Side-chain recognition between a minibinder and a Vibrionaceae molecular chaperone

The target was a molecular chaperone from Vibrionaceae, possibly a single domain of it.

Target sequence: MSTSIEQLLEQQQVNLTSLTTLLAQEQKAIVERKSELILECAQKKSALIDNIKLVDHQLSVHPEQSRLAEGGDLSANVATLRSLADDCQSTNDINGEALMRAQLSFHKLNNLLQQSRGKHQMTYTSEGTTQNTRTLGTDLKA

Starting binder sequence: MSESALGFEDFQRALRRTVIKLAKLARSMFRAFLRRAAATGDASDEAIERARRSVRRAERLMRKVRREQ

Folding the sequences together gives this model.
Amino acid sequence: MSTSIEQLLEQQQVNLTSLTTLLAQEQKAIVERKSELILECAQKKSALIDNIKLVDHQLSVHPEQSRLAEGGDLSANVATLRSLADDCQSTNDINGEALMRAQLSFHKLNNLLQQSRGKHQMTYTSEGTTQNTRTLGTDLKA
Amino acid sequence: MSESALGFEDFQRALRRTVIKLAKLARSMFRAFLRRAAATGDASDEAIERARRSVRRAERLMRKVRREQ
């Protein structure tokens, strides 16, 4: 039993629009460093992607697929979907940059906190020991 | 020469690029969560396992989409 091609196009538009909304929620979660919310958004995004791929496949094998062609009576609907996909890609790129900046800030802060707390591995085997020979041994082995 | 495919194929190409980028970012988000959990110890075992499964899911999705090209 096949869903009509018009219904598939509408479902895909709903899917991509929902994805745009979810990407905005994802950006907020990244900025606020809400780890559980970030995970929740990513899981919801994965489910939407599965639905998007399912509908894309259904469109690609639909008996009336020729109506989706450039110049066909459904070509405007395809152009709308293309615009939505481009919007999703652009928003996702913005979120990727936000995540990269947040990760760099977290890494720098964590390094500073570890330095200030003095959490170093200390060795009391012997002071002025042969444990320093790794530098000499490495340099002598060309 | 299938003229019926040009507009829809362009959309599908754009969609595949978008899906791969979405999966890459999701993987990065789950990996960032896992790194923070390892550094702080603040995450439950359940959340850690969910994040690990989600990394594997994102990687499988990227492989599948790349094969469909």
């Amino acid at each position: 039993m096949s869903t009509s091609i018009e219904q598939l196009l509408e479902q895909q538009q709903v899917n991509l629009t929902s994805l745009t909304t979810l990407l905005a929620q994802e950006q907020k979660a990244i900025v606020e460093r809400k780890s559980e919310l970030i995970l929740e958004c990513a899981q919801k995004k994965s489910a939407l992607i599965d639905n998007i791929k399912l509908v894309d496949h259904q469109l690609s094998v639909h008996p009336e697929q020729s109506r989706l062609a450039e110049g066909g009576d459904l070509s405007a609907n395809v152009a709308t979907l293309r615009s939505l996909a481009d919007d999703c890609q652009s928003t996702n790129d913005i979120n990727g940059e936000a995540l990269m900046r947040a990760q760099l800030s977290f890494h720098k802060l964590n390094n500073l906190l570890q330095q200030s707390r003095g959490k170093h591995q200390m060795t009391y085997t012997s002071e002025g020991t042969t444990q320093n020979t790794r530098t000499l041994g490495t340099d002598l082995k060309a | 020469m299938s003229e019926s495919a040009l507009g829809f194929e362009d959309f599908q190409r754009a969609l595949r690029r978008t899906v791969i980028k979405l999966a890459k970012l999701a993987r990065s988000m789950f990996r960032a969560f896992l790194r923070r959990a390892a550094a702080t110890g603040d995450a439950s075992d359940e959340a850690i396992e969910r994040a690990r499964r989600s990394v594997r899911r994102a990687e499988r999705l990227m492989r599948k989409v790349r094969r469909e090209q």

Nothing was measured in a laboratory; every structure and every effect on binding was predicted by computation.

1. All told, the L25T mutant was predicted to bind about as well as the starting design, which remained the template. In the binder's first helix, L25 had rested against target N92, N95, G96 and L99. The shorter threonine kept only N92, but formed a hydrogen bond to it, which may have offset the lost packing.

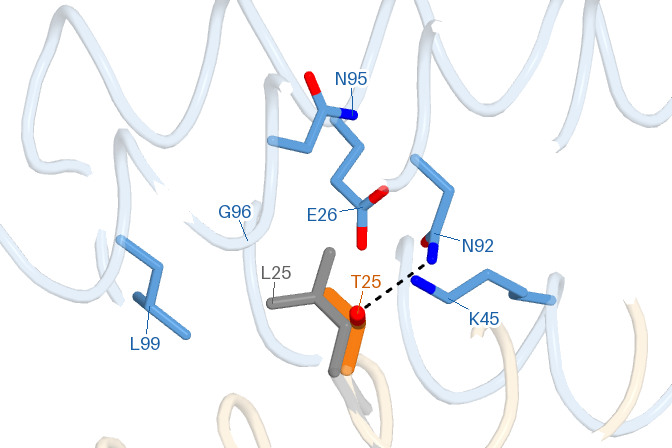
L25T beside target N92, N95, G96 and L99, with the old side chain in gray, the new one in orange and target residues in blue. In every panel, a dashed line is a polar contact in that particular model; the text follows the consensus of the predictions, so the two can differ.

2. For L25D and A26Y, made together in the first helix, the predicted consequence was weaker binding, and neither was kept. Aspartate retained only target G96 among the leucine's partners. The tyrosine lay against target A42, whereas alanine had only grazed target K45, and the binder shifted on the target. A partly buried carboxylate or a crowded ring could each have been responsible.

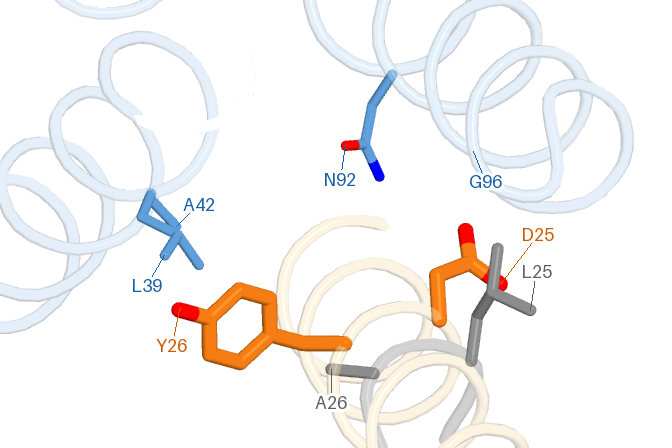
L25D and A26Y near target L39, A42, N92 and G96, with the old binder superimposed on the new pose.

3. Under A51L, computed affinity held steady, and the template was unchanged. In the second helix, alanine had scarcely reached target L39, while leucine packed against it, and binder F33 gained contact with target I38. The added hydrophobic contact apparently counted for little here.

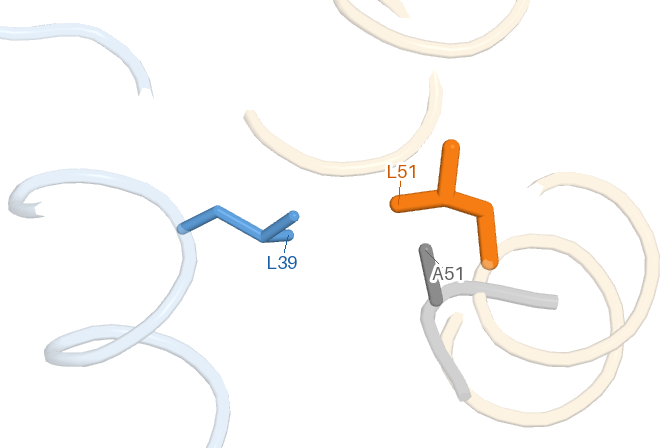
A51L beside target L39.

4. With R50T in place, the template was matched in predicted binding and was retained. The second-helix arginine had only brushed target L39 and Q43, and threonine stayed marginally in reach of Q43. So loosely engaged a side chain probably had little to lose.

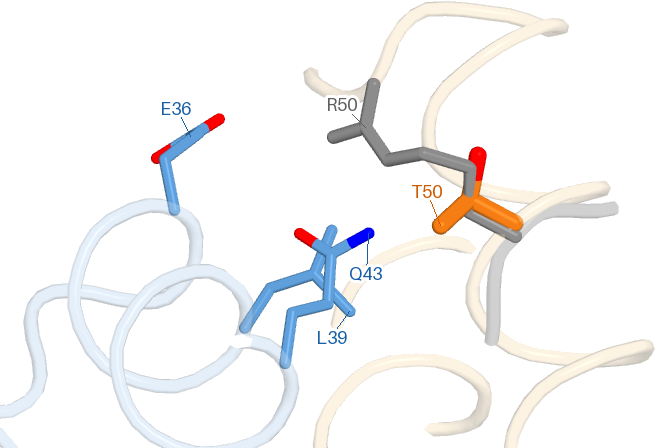
R50T near target E36, L39 and Q43.

5. Overall, the D10Q mutant was predicted to bind far more weakly than the template and was discarded. Both side chains, on the first helix, made only glancing contact with target R82. Elsewhere, binder T18 lost target C88 and binder M29 gained target I30. These changes did not explain so large an effect, although the aspartate's negative charge may have attracted R82 from a distance.

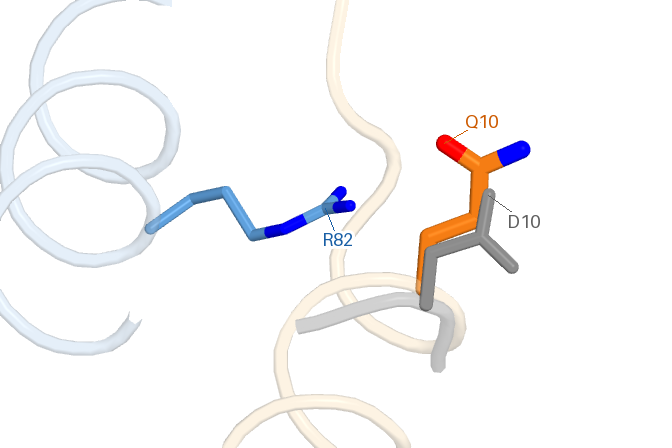
D10Q beside target R82.

6. The pairing of L25F with R36P made predicted binding much worse and was not kept. Phenylalanine preserved the leucine's contacts and added target E26 and I30. Proline gave up the arginine's hydrogen bond to target S35 and its contact with target F106. Binder K21 also lost its hydrogen bond to target Q89, and binder F30 left target L39 and A42. Proline, lacking a backbone amide hydrogen, may have disturbed the first helix, but the larger ring could also have displaced its neighbours.

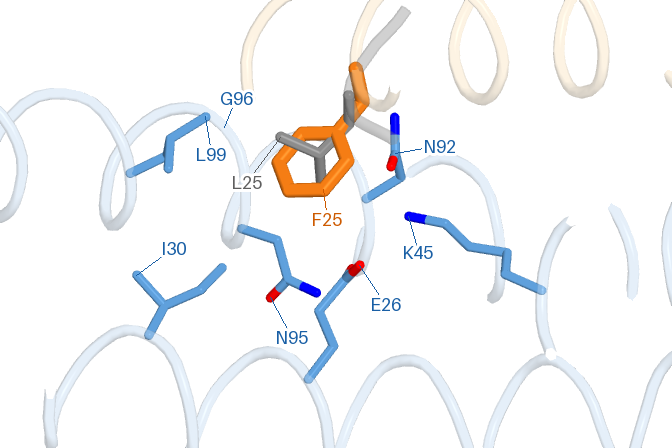
L25F among target E26, I30, N92, N95, G96 and L99.

7. Under E3A, modelled affinity stayed level, so the template stood. The glutamate, in a loop before the first helix, had no consistent partner, and alanine merely skimmed target E70. The negative charge at this position seemed dispensable.

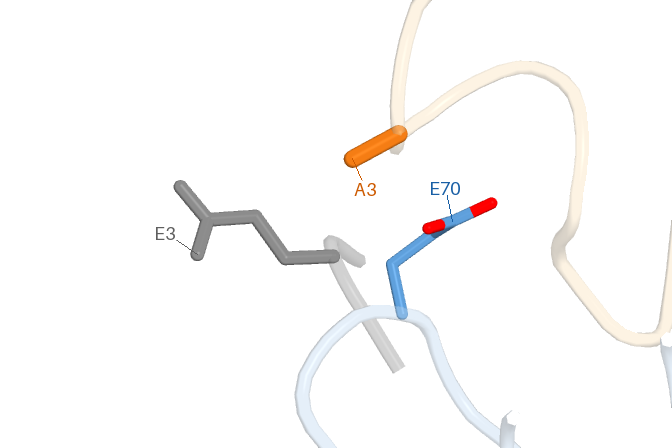
E3A near target E70, with the old binder superimposed on the new pose.

8. When Q12K and R50W were introduced, the template remained the better predicted binder. In the first helix, Q12 had lain against target D56 and hydrogen-bonded to it; lysine bonded to target S60 instead, forming no salt bridge with D56. Tryptophan settled against target L39 and Q43, while binder R36 lost target F106. Either leaving D56 or adding a bulky ring might have caused the decline.

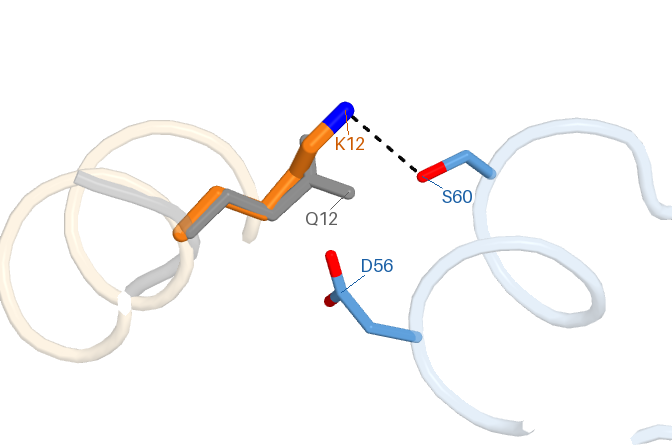
Q12K beside target D56 and S60.

9. On balance, the R36I mutant was predicted to bind more strongly, and it became the template. Late in the first helix, isoleucine gave up the arginine's hydrogen bond to target S35 but packed against both S35 and F106. A compact hydrophobic group plausibly suited this partly aromatic surface better than a flexible, charged one. Other contacts moved too: binder F8 gained target Q65 and binder M29 gained target C41, while binder T18, V19 and A32 drew back from target C88, I49 and Q103, respectively.

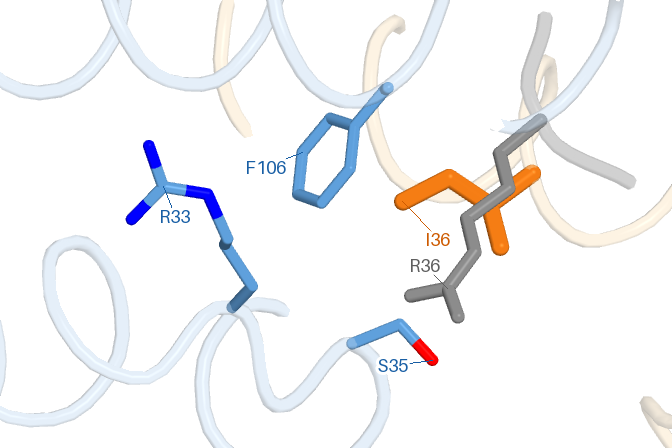
R36I beside target R33, S35 and F106.

10. For F11L, the computed consequence was poorer binding than that of the new template, and phenylalanine was retained. Leucine met the same target residues from the first helix, V78, L81 and R82, although binder F8 lost its hold on V78. The smaller side chain probably filled this patch less completely than the ring, despite having the same partners.

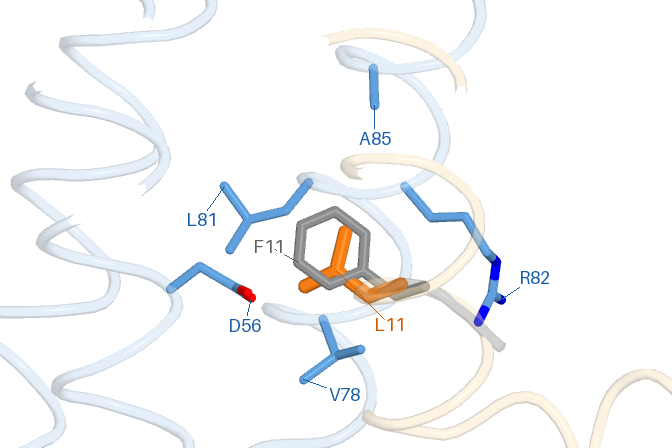
F11L against target V78, L81, R82 and A85.

11. Under F30H, predicted affinity fell steeply, and the mutation was dropped. The first-helix phenylalanine had covered target L39, A42 and Q43, whereas histidine held only L39. Several distant contacts also changed, including the loss of target L19 by binder L22. A smaller, more polar ring was presumably a poor match for this largely nonpolar surface.

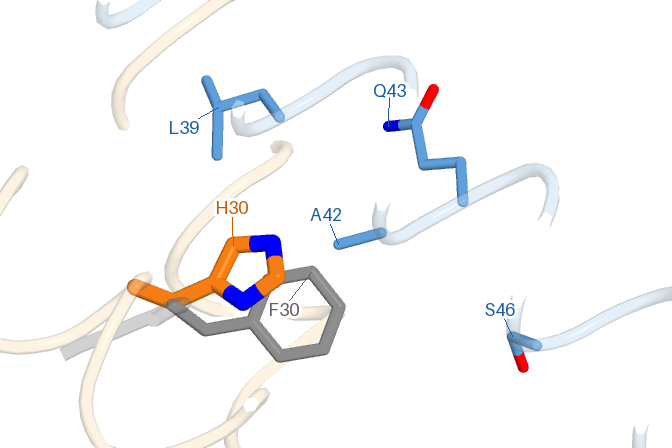
F30H beside target L39, A42, Q43 and S46.

12. With E3K in place, the template was equalled in modelled binding and stayed as it was. Neither glutamate nor lysine held a lasting contact with the target. Since removing and reversing the charge were both tolerated, this loop position appeared to contribute little to recognition.

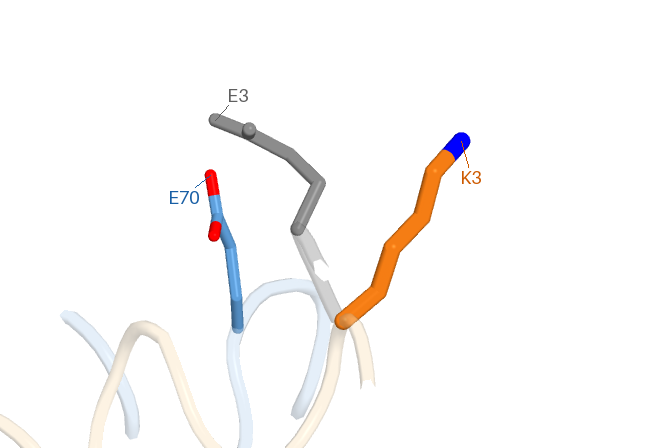
E3K near target E70.

13. All told, the Q12R mutant was expected to bind much like the template and was not adopted. Arginine replaced the glutamine's hydrogen bond to target D56 with a salt bridge and also leaned on target S60. One polar interaction seemed to substitute for the other, perhaps because an ion pair pays heavily for shedding water. Positive charge alone at position 12 was thus an unlikely explanation for the result with Q12K and R50W.

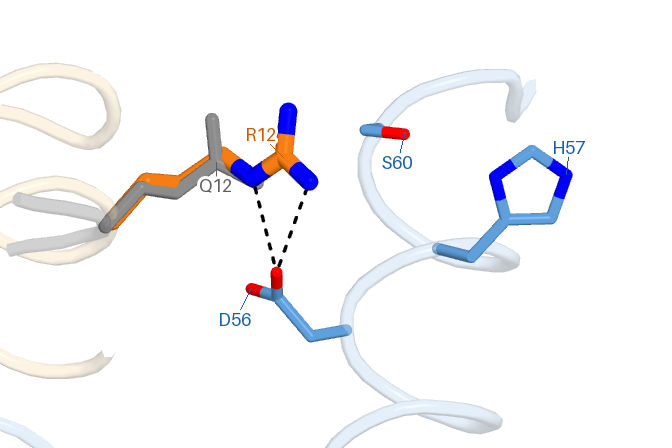
Q12R beside target D56, H57 and S60.

14. The joint consequence of F8R and L22F was far weaker predicted binding, and both were discarded. In the template's first helix, F8 had nestled among target L59, Q65, L68 and V78, and L22 among target L19, L23, I49 and N92. The mutant could not be placed reliably on the target, so its contacts were unknown. A charge in one hydrophobic pocket, excess bulk in the other, or both may have disrupted the fit.

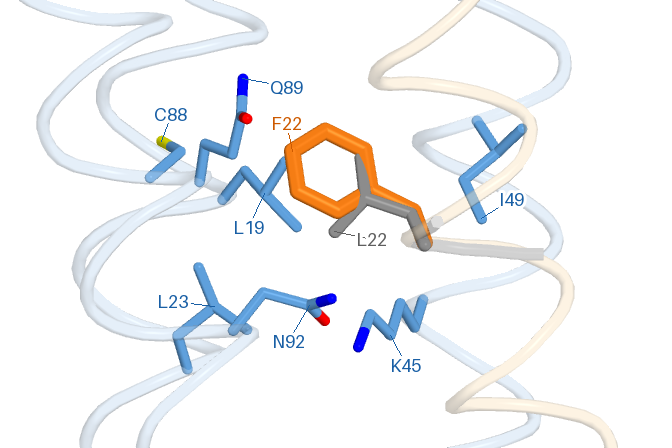
L22F with target L19, L23, I49 and N92.

15. Under K21E and M29A, both in the first helix, computed affinity dropped sharply, and the template was kept. Glutamate preserved the backbone hydrogen bond to target N92 and still touched target Q89, but lost the lysine's hydrogen bond to Q89 and its salt bridge with target D93. Alanine hardly reached the target where methionine had lain against E26, I38, C41 and A42. Charge repulsion and an unfilled hollow were both plausible causes and could not be separated.

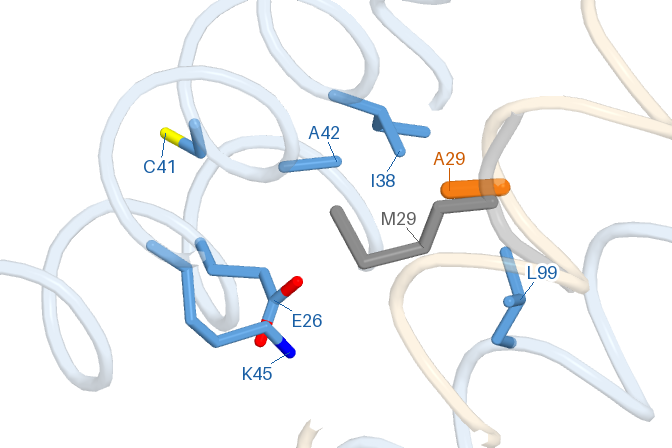
M29A among target E26, I38, C41, A42 and L99.

16. Once L22I was made, the template was still the stronger binder in the prediction, so leucine stayed. Isoleucine retained target L19, I49 and N92 but exchanged L23 for K45. Among other rearrangements, binder F8 lost target Q65 and V78. Because the two side chains are equal in size and similarly hydrophobic, the result pointed to shape, with branching nearer the backbone apparently fitting this pocket less well.

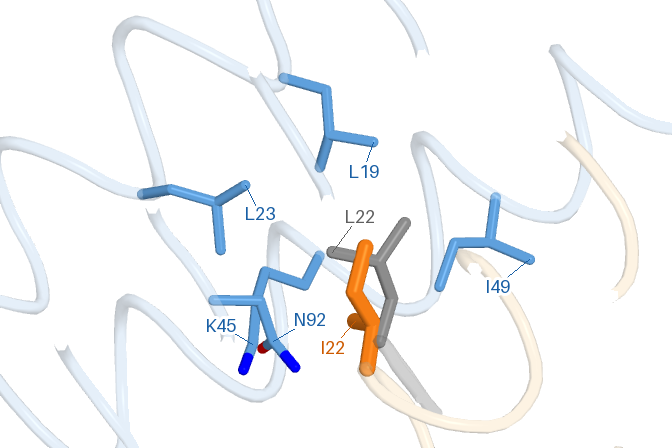
L22I among target L19, L23, K45, I49 and N92.

17. Taken as a whole, the mutant carrying A14H and A32Y was predicted to bind more strongly, and both first-helix mutations joined R36I in the template. Histidine kept the alanine's contact with target R82 and added a hydrogen bond to target D86. Where A32 had only grazed target L99 and Q103, tyrosine spread across I38, L99, A102 and Q103. Binder A39 also gained target F106. Both larger side chains appeared to reach underused surface, but neither was tested alone.

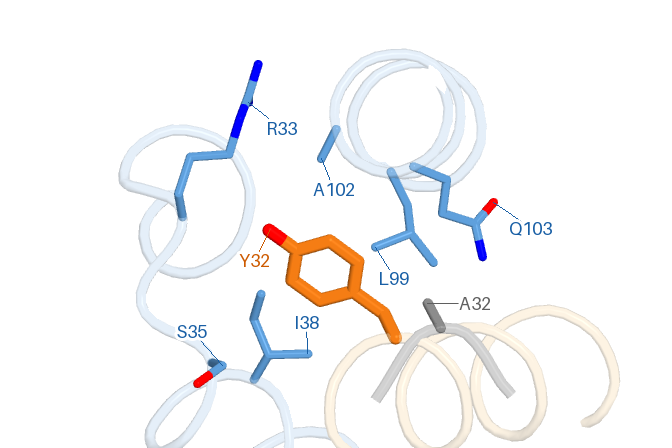
A32Y against target I38, L99, A102 and Q103.

18. In the case of V19I, predicted binding held, and the mutation was not carried forward. The first-helix valine had rested against target K53, whereas isoleucine made only faint contact with target I49 and I52. The extra carbon apparently found no useful space to fill.

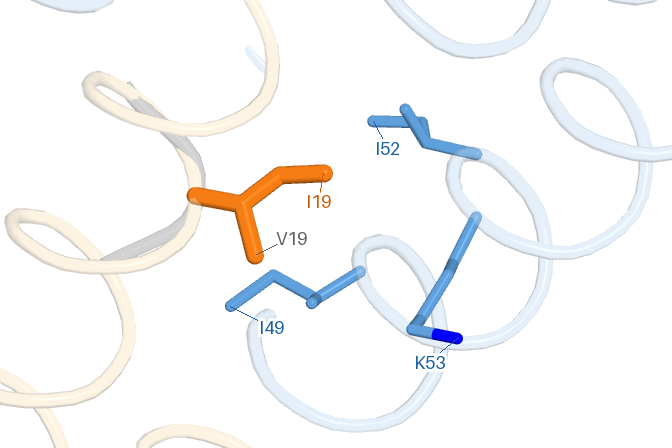
V19I near target I49, I52 and K53.

The best design overall was mutant 17, which carried A14H, A32Y and R36I. It was predicted to bind far better than the starting design, with a confidently modelled interface.

Final binder sequence: MSESALGFEDFQRHLRRTVIKLAKLARSMFRYFLRIAAATGDASDEAIERARRSVRRAERLMRKVRREQ

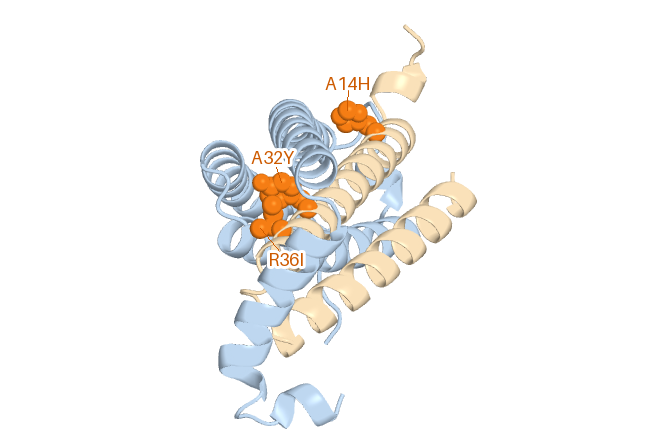
The whole final complex, with the target in pale blue, the binder in pale orange and the side chains introduced by A14H, A32Y and R36I as orange spheres.

The predictions favored a binder whose first helix laid a row of well-fitted hydrophobic side chains along the target. Binder F8 and F11 covered the patch around target L59, L68, V78 and L81; binder L22 sat by target L19, L23 and I49; and binder M29 and F30 covered target I38, L39 and A42. Phenylalanine was preferred to leucine at 11 and to histidine at 30, and leucine to isoleucine at 22. At 36, isoleucine was preferred to arginine beside target F106. Support for F8 and M29, and for tyrosine at 32, came from contacts and paired mutations only.

Among polar positions, the predictions favored keeping binder D10 near target R82, and accepted glutamine or arginine at 12 as a partner for target D56. Paired mutations were also consistent with a preference for lysine at 21, facing target Q89 and D93, and histidine at 14, facing target D86. Positions 3, 19, 25, 50 and 51 tolerated the single substitutions tried, without gain. The changes to avoid, by these predictions, were neutralizing D10 and making the central hydrophobic side chains at 11, 22 and 30 smaller, more polar or differently branched. With less certainty, they also included placing charge in hydrophobic pockets and proline in the binding helix.